Client: What surface does this nanobody cover on its target, a RelE/ParE family toxin from Zymomonas mobilis?

Consultant: The N-terminal segment and neighboring helices, where hydrophobic side chains lie among lysines. Every structure and binding effect here is predicted, with no binder made or tested.

Client: These are the sequences, each numbered consecutively rather than by an antibody scheme.

Target: MILEGIDYPKGYEKRIKKELSELPKKIMEDAVIDFKRIKRGKDPYDFKPMSIIGTGVKEIRLKEKSGAYRIIYTANFADKIYILHSFQKKTEQTDKRNIDLARKRFKAISA

Starting binder: DVQLQESGGGLVQAGGSLRLSCAASGSTDLIYAMGWWRQAPGKEREFVARINAFGFIELADSVKGRFTISIDSAENTLALQMNRLKPEDTAVYYCFAESSRSYWGQGTQVTVSS

In silico complex, binder last:
């Protein structure tokens, strides 16, 4: 089913949906579970606060045989969950690039 | 367990339109994608359209611009709007759903006459 209450920063919807479509099957299953919890006002099972990106921003931490995956989101807006970025965690350089991208997209929520 | 029930198939002239529906019931909470495959007589089953839980849509090249896939979350139904139908669209159309396992409907016949 389509997860209700999910939105995307202006201008980035197609790109973020494509990032999410590339997640492995097991990660998709776990992400659906976590977003259903988030819609009910709960936290994902395993996450890290990411205030460096923005107030209320969190990083969902998911893992399966092919590696570690991250989904960056915020639920700090009434009735909406904004997904900012998803990616496979690889190196420190990739981590900085992913943070910068998520921050750029976070600013686009209100632009 | 997930049960899928297709409807909306039928006979239509080339250039016409049909709207297929697929109602999902049972354990639907963990479905992360739904879609349509079709099988013409004497051919292998082929992919038509898919939509995932985040709204990402995939369409077969042969139907791009003519078919639209959507979900009505309030009614737990998947729809396939088929416009500008051609005789080569004639097939049995199967609804599918993906979760921990794959689920399939019984199929609905679409026949496009010239």
């Amino acid at each position: 089913m389509i997860l209700e209450g999910i939105d995307y920063p202006k201008g980035y919807e197609k790109r973020i949906k494509k990032e999410l479509s590339e997640l492995p099957k097991k990660i998709m299953e776990d992400a659906v579970i976590d977003f259903k919890r988030i819609k009910r006002g709960k936290d994902p099972y395993d996450f890290k606060p990411m205030s460096i990106i923005g107030t209320g921003v969190k990083e969902i931490r998911l893992k399966e045989k092919s590696g570690a995956y991250r989904i960056i989101y915020t639920a700090n807006f009434a009735d909406k969950i904004y997904i900012l970025h998803s990616f496979q965690k690889k190196t420190e350089q990739t981590d900085k690039r992913n943070i910068d991208l998520a921050r750029k997209r976070f600013k686009a929520i209100s632009a | 367990d997930v049960q899928l029930q297709e409807s909306g198939g039928g006979l239509v002239q080339a250039g016409g339109s049909l709207r297929l529906s697929c109602a999902a019931s049972g354990s639907t909470d963990l479905i992360y994608a739904m879609g349509w495959w079709r099988q013409a007589p004497g051919k292998e089953r082929e992919f038509v359209a898919r939509i995932n839980a985040f709204g990402f849509i995939e369409l077969a090249d042969s139907v791009k611009g003519r078919f639209t896939i959507s979900i009505d979350s309030a009614e737990n139904t998947l729809a396939l709007q088929m416009n500008r139908l051609k005789p080569e669209d004639t097939a049995v159309y199967y609804c599918f759903a993906e979760s921990s396992r794959s689920y399939w409907g019984q199929g609905t016949q679409v026949t496009v006459s010239s």

Each round alters the reference, the best binder so far. The first puts threonine in place of Leu30, lysine in place of Phe54 and proline in place of Phe56. Leu30, in CDR1, touches target Ile33. In CDR2, Phe54 sits among target Leu3, Ile6, Leu20, Met28, Phe35 and Ile83, and Phe56 against target Lys17, Lys18 and Ser21. Better, worse or a tie?

Consultant: Far worse, as predicted, with no reliable pose. Burying a charge in that hydrophobic pocket is probably costly, though all three substitutions could contribute.

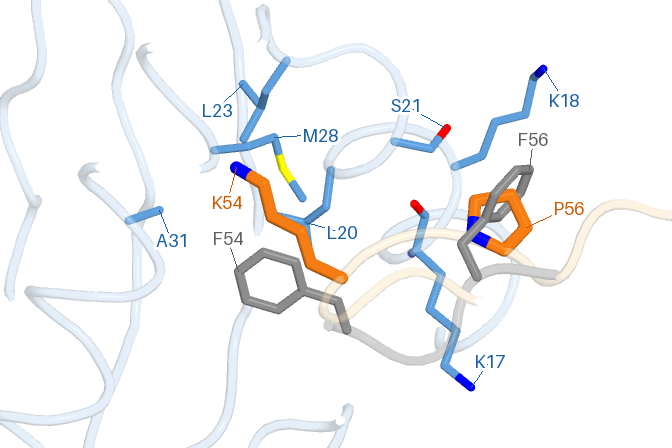
Lys54 and Pro56 overlaid on the earlier pose near target Lys17, Leu20 and Met28, with old side chains gray, new ones orange and target residues blue. Dashes in these pictures mark polar contacts in a single prediction; the text goes by what most predictions agree on, which may be fewer bonds.

Client: Next come leucine in place of Asp29, whose backbone hydrogen-bonds to target Lys36, and threonine in place of Ala53, which packs against target Leu3 and bonds to its backbone. Does that sacrifice binding strength?

Consultant: Yes, predicted strength falls. Both hydrogen bonds survive, Leu29 leans on target Lys36, and Thr53 packs against target Val32 instead. Losing an acid near lysine may hurt, but the contacts give no clear cause.

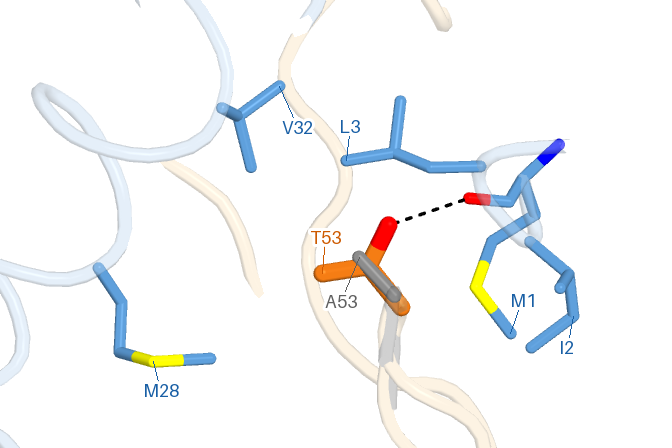
Threonine in place of Ala53, near target Leu3 and Val32.

Client: What's the likely effect of tyrosine in place of both Phe54, in the pocket, and Phe56, beside target Lys17 and Lys18?

Consultant: Likely a large loss in binding, and no dependable pose emerges. I suspect position 54, where a buried hydroxyl would need a partner.

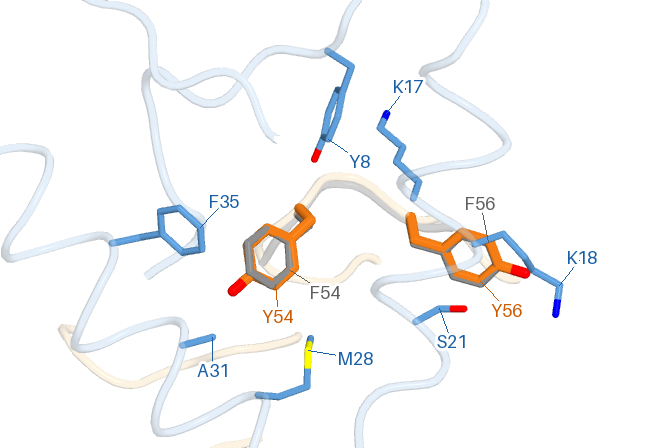
Tyrosines at 54 and 56, with target Lys17, Met28 and Phe35.

Client: Take glutamate in place of Asp29, by target Lys36, and arginine in place of Ile51, which touches target Ile2. Affinity-enhancing, affinity-reducing or neutral?

Consultant: Affinity-enhancing in the model, so this becomes the reference. Glu29 only grazes target Val32 and Lys36, and Arg51 target Ile2 and Leu3. Binder Met34, Phe54 and Ile71 gain packing, while Ala53 loses its backbone bond. The new side chains' contacts don't explain the gain.

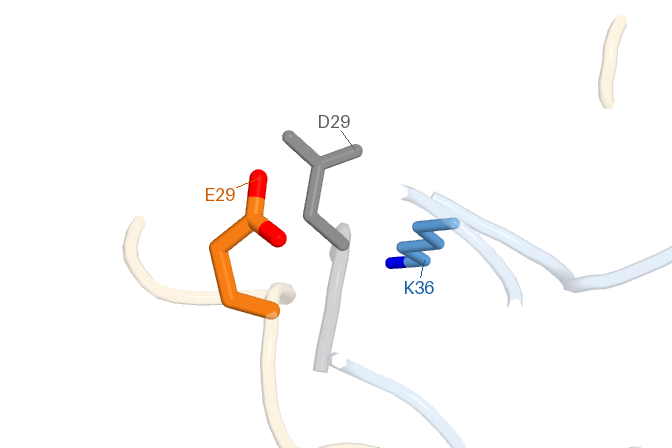
Glutamate in place of Asp29, beside target Lys36.

Client: Now glutamine in place of that Glu29, threonine in place of Asn52, which touches target Met28, and tyrosine in place of Gly55, whose backbone bonds to target Lys17. Which tag fits: better, worse or tie?

Consultant: Worse by a wide predicted margin, without a credible pose. Glycine allows backbone angles that tyrosine resists, so CDR2 may be distorted.

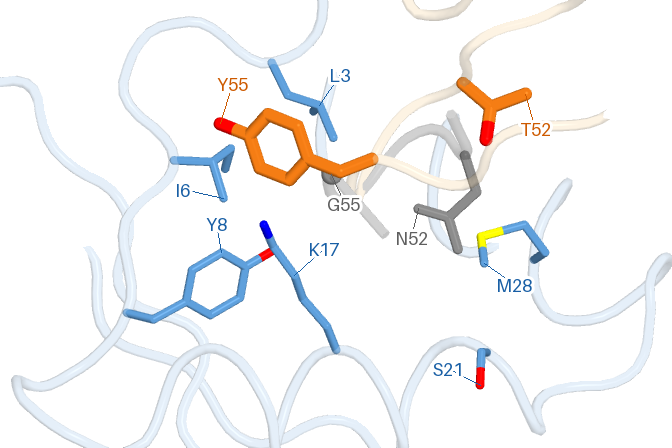
Tyr55 and Thr52, near target Lys17, Ser21 and Met28.

Client: Is strength sacrificed with leucine in place of the pocket's Phe54 and glutamate in place of Gly55, next to target Lys17?

Consultant: Yes, it is expected to drop. The binder shifts, and Leu54 keeps target Met28 and Phe35 but loses Leu3, Leu20 and Ile83, perhaps being too small. Glu55 forms a salt bridge with target Lys17 but also approaches the like-charged target Glu13.

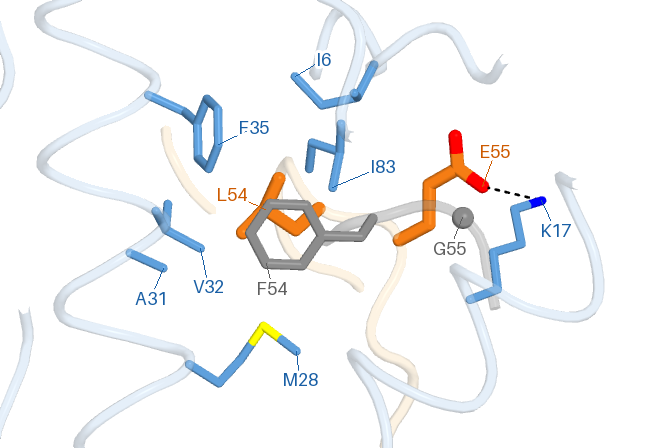
Leu54 and Glu55, with target Lys17, Met28 and Phe35.

Client: Tyr32 rests on target Lys25, Met28 and Glu29, and CDR3's Ser99 brushes target Lys25 and Glu29. What should I expect from leucine in place of Tyr32, asparagine in place of Ser99 and arginine in place of Gly55?

Consultant: Probably weaker binding. The pose moves, taking Leu32 to target Val32 and Lys36, which Asn99 just reaches. Arg55 makes salt bridges with target Asp7 and Glu13, but these apparently cannot repay the packing lost at binder positions 30, 52 and 53.

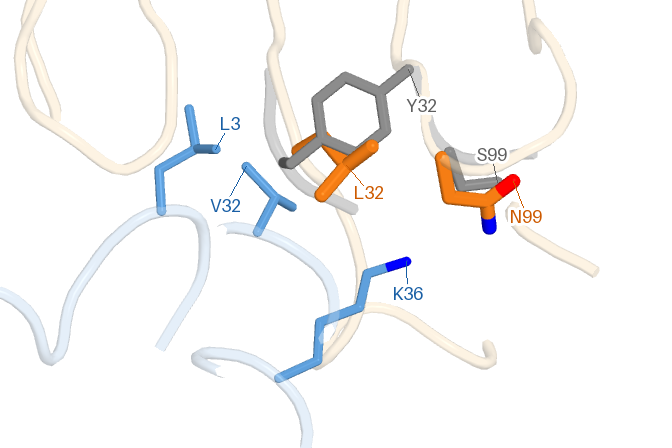
Leu32 and Asn99 near target Val32 and Lys36, with the old binder overlaid on the new pose.

Client: How would you classify tyrosine in place of Arg51, which skims target Ile2 and Leu3, with threonine in place of Phe54 in the pocket?

Consultant: Strongly affinity-reducing, by prediction, with no trustworthy pose. Small, polar threonine would presumably leave much of the pocket empty.

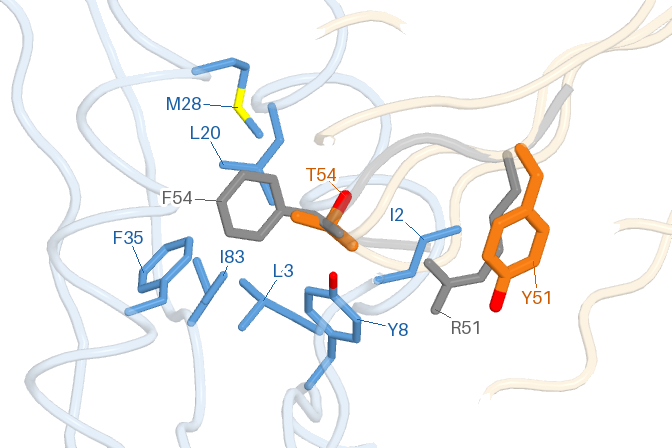
Thr54 and Tyr51, with target Ile2, Leu3 and Phe35.

Client: Then aspartate in place of Asn52, against target Met28, and valine in place of Ala53, against target Leu3. Better, worse or tie?

Consultant: Better, the model says, and both carry forward. Asp52 keeps target Met28, while Val53 covers target Met1 as well as Leu3, although Gly55 loses its hydrogen bond. Extra hydrophobic contact could help, as could an acid near a lysine-rich surface.

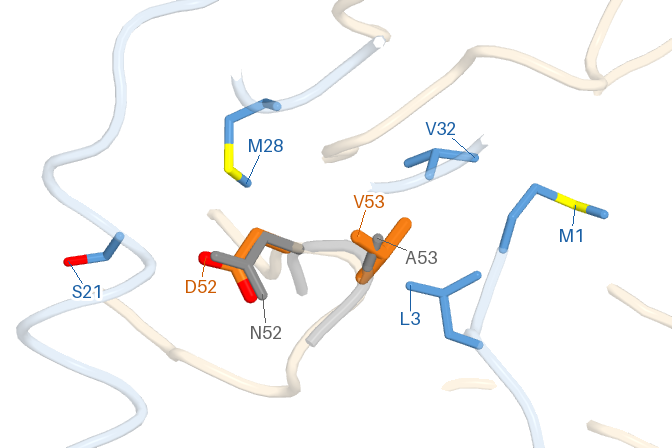
Val53 and Asp52, near target Met1, Leu3 and Met28.

Client: Does it cost strength to put leucine in place of Ile31, which barely reaches target Met1, and phenylalanine in place of Tyr32, on target Lys25, Met28 and Glu29?

Consultant: No, predicted strength is about preserved, and the reference stays. Leu31 remains marginal and Phe32 holds the same three partners, suggesting the hydroxyl is dispensable. CDR3 gains polar contacts without evident benefit.

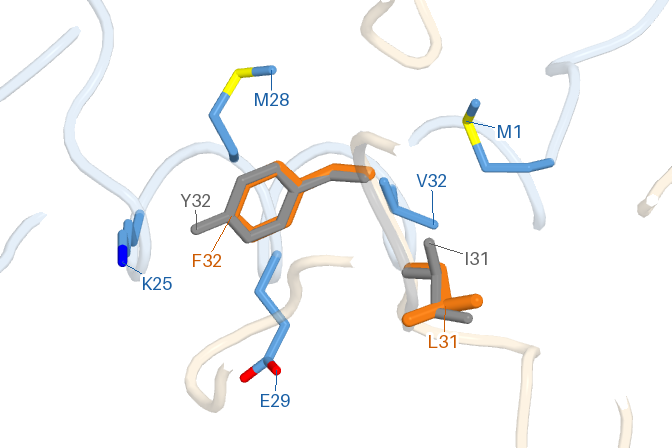
Phe32 and Leu31, with target Met1, Lys25, Met28 and Glu29.

Client: What's the likely result of lysine in place of Leu30, tryptophan in place of Tyr32 and asparagine in place of Asp52? The old residues span the helix from target Lys25 to Ile33.

Consultant: Likely a steep loss. Lys30 trades target Ile33 for Glu29, Trp32 loses target Glu29, and Asn52 hardly reaches target Met28. Thinner packing along the helix may be responsible.

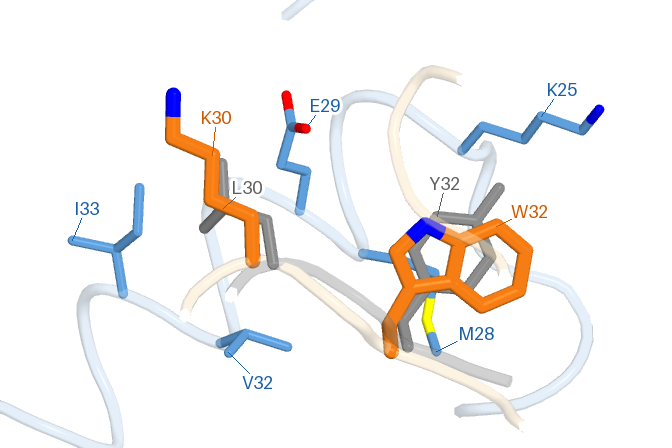
Trp32 and Lys30, near target Met28, Glu29 and Ile33.

Client: Classify glutamine in place of Tyr32, on that same helix, with asparagine in place of Ser100, whose backbone bonds to target Glu29.

Consultant: Sharply affinity-reducing in the prediction. The binder slides, Gln32 lands on target Val32 and Lys36, and Asn100 has no stable partner. The move resembles the one with Leu32, hinting that a ring helps locate CDR1.

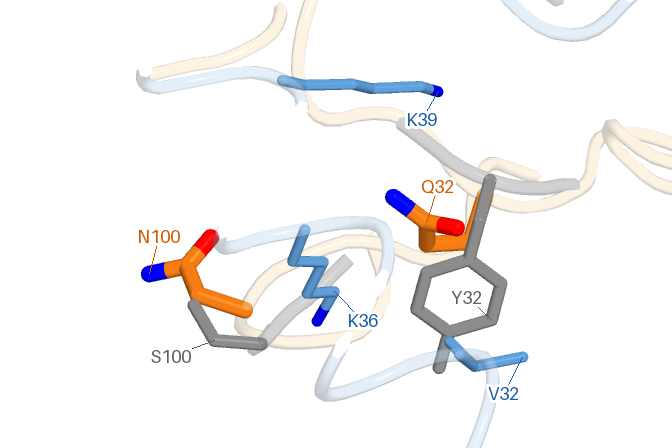
Gln32 and Asn100 near target Val32 and Lys36, with the old binder overlaid on the new pose.

Client: Consider histidine in place of Arg51, serine in place of Gly55 and phenylalanine in place of Ser100. The first two now graze the target's N-terminus and Lys17, respectively, and Ser100 bonds to target Glu29. Your tag?

Consultant: Much worse, as computed. In a shifted pose, His51 meets target Leu3 and Ser55 bonds to target Lys17, but Phe100 only brushes target Lys36. Binder Leu30 and Tyr32 lose helix contacts, which may outweigh the additions.

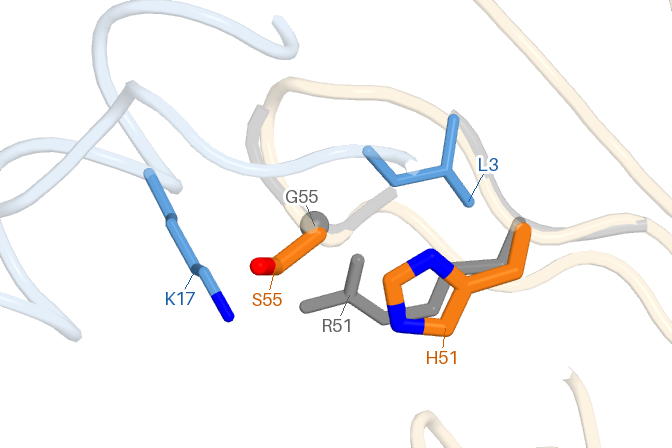
His51 and Ser55 near target Leu3 and Lys17, with the old binder overlaid on the new pose.

Client: Would asparagine in place of Leu30, on target Ile33, and tryptophan in place of Tyr32, over target Met28, give up strength?

Consultant: Yes, a great deal in the model. Asn30 finds no lasting contact, Trp32 moves to target Phe35 and Lys36, and binder Phe54 loses target Leu3. Disturbing both CDR1 supports seems to unseat the binder.

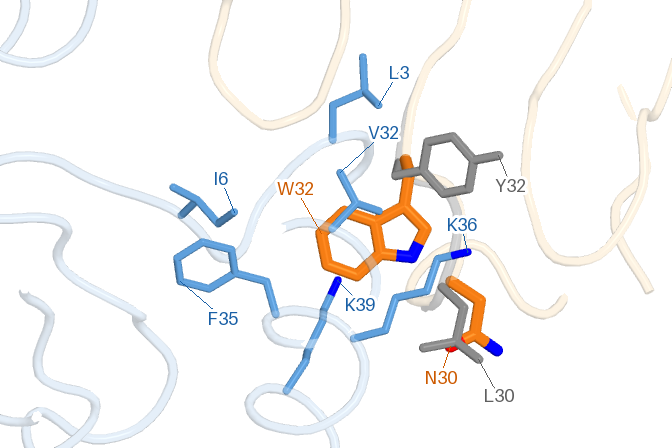
Trp32 and Asn30 near target Phe35 and Lys36, with the old binder overlaid on the new pose.

Client: What is likely with serine in place of Asp52, on target Met28, and tryptophan in place of Phe54 in the pocket?

Consultant: Likely a major loss. Trp54 retains most pocket contacts, but the pose shifts, Ser52 disengages, and binder Phe56 leaves target Lys18 and Ser21. The larger ring may fit only by displacing its neighbors.

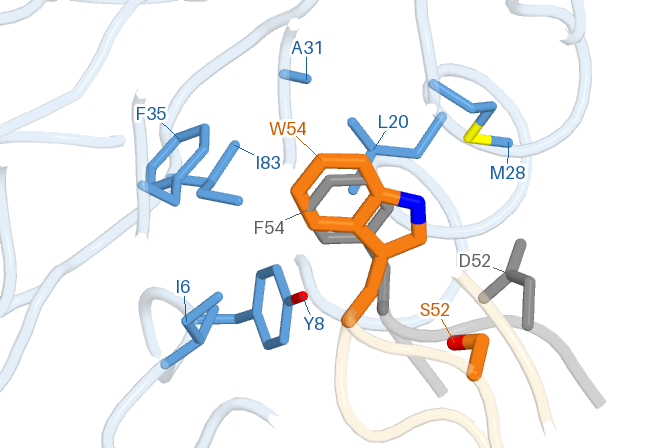
Trp54 and Ser52, with target Leu20, Met28 and Phe35.

Client: Now phenylalanine in place of Tyr32, tyrosine in place of Phe56 and aspartate in place of Ser99. The rings lie on target Lys25, Met28 and Glu29, and on target Lys17, Lys18 and Ser21, respectively; Ser99 skims target Glu29. Which class?

Consultant: Affinity-enhancing, by prediction, making a new reference. Both rings keep their partners, and binder Leu30 and Ser100 add contacts with target Glu29, despite Asp99 bringing a like charge close to it. Tyrosine plausibly suits the polar surroundings of 56, which points to Tyr54 in the earlier double-tyrosine loss. Still, no substitution earns sole credit.

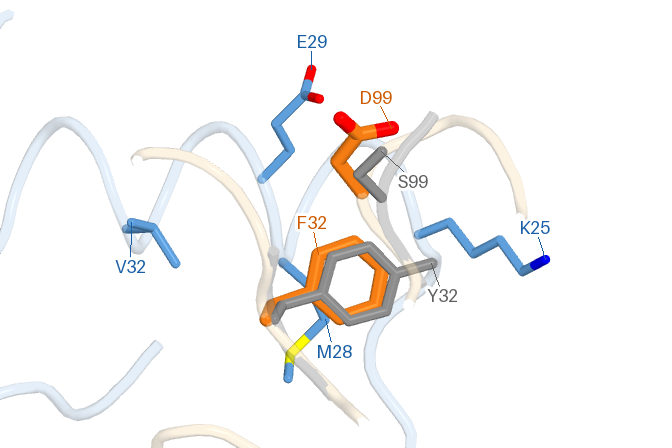
Phe32 and Asp99, near target Lys25, Met28 and Glu29.

Client: And tryptophan in place of that Phe32, on the helix, with leucine in place of Gly55, just touching target Lys17: better, worse or tie?

Consultant: Predicted to be far worse. Trp32 keeps all three partners and Leu55 packs against and bonds to target Lys17, yet binder Leu30 loses target Glu29 and Asp52 loses target Met28. Crowding or loop strain is possible, though the contacts leave so large a drop unexplained.

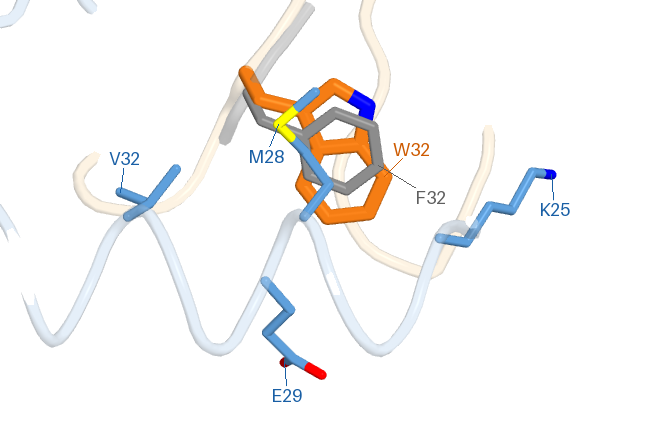
Tryptophan in place of Phe32, with target Lys25, Met28 and Glu29.

Client: Which design comes out best overall?

Consultant: The one carrying Glu29, Phe32, Arg51, Asp52, Val53, Tyr56 and Asp99. It is predicted to bind far better than the start, with a confidently modelled interface.

Final binder: DVQLQESGGGLVQAGGSLRLSCAASGSTELIFAMGWWRQAPGKEREFVARRDVFGYIELADSVKGRFTISIDSAENTLALQMNRLKPEDTAVYYCFAEDSRSYWGQGTQVTVSS

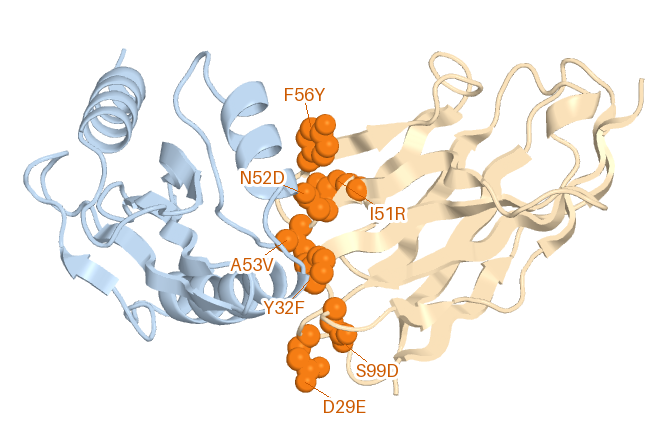
The final complex, target pale blue and binder pale orange, with side chains that differ from the start as orange spheres.

Client: So what does this target want from a binder?

Consultant: The predictions favor phenylalanine at binder position 54, filling the pocket of target Leu3, Leu20, Met28, Phe35 and Ile83 while its backbone bonds to target Tyr8. Around it, they favor glycine at 55, tyrosine or phenylalanine at 56 against target Lys17 and Lys18, aspartate at 52 by target Met28, and valine at 53 against target Met1 and Leu3.

CDR1 does best with leucine at 30 on target Ile33 and a single aromatic ring at 32 over target Lys25, Met28 and Glu29. At the edge, binder Glu98 pairs with target Lys25, and Ser100 hydrogen-bonds to target Glu29.

They disfavor smaller, larger or polar residues at 54, any side chain at 55, polar residues at 30, tryptophan or nonaromatic residues at 32, and new salt bridges that come at the expense of helix packing. Because substitutions always come in groups here, each preference is an inference.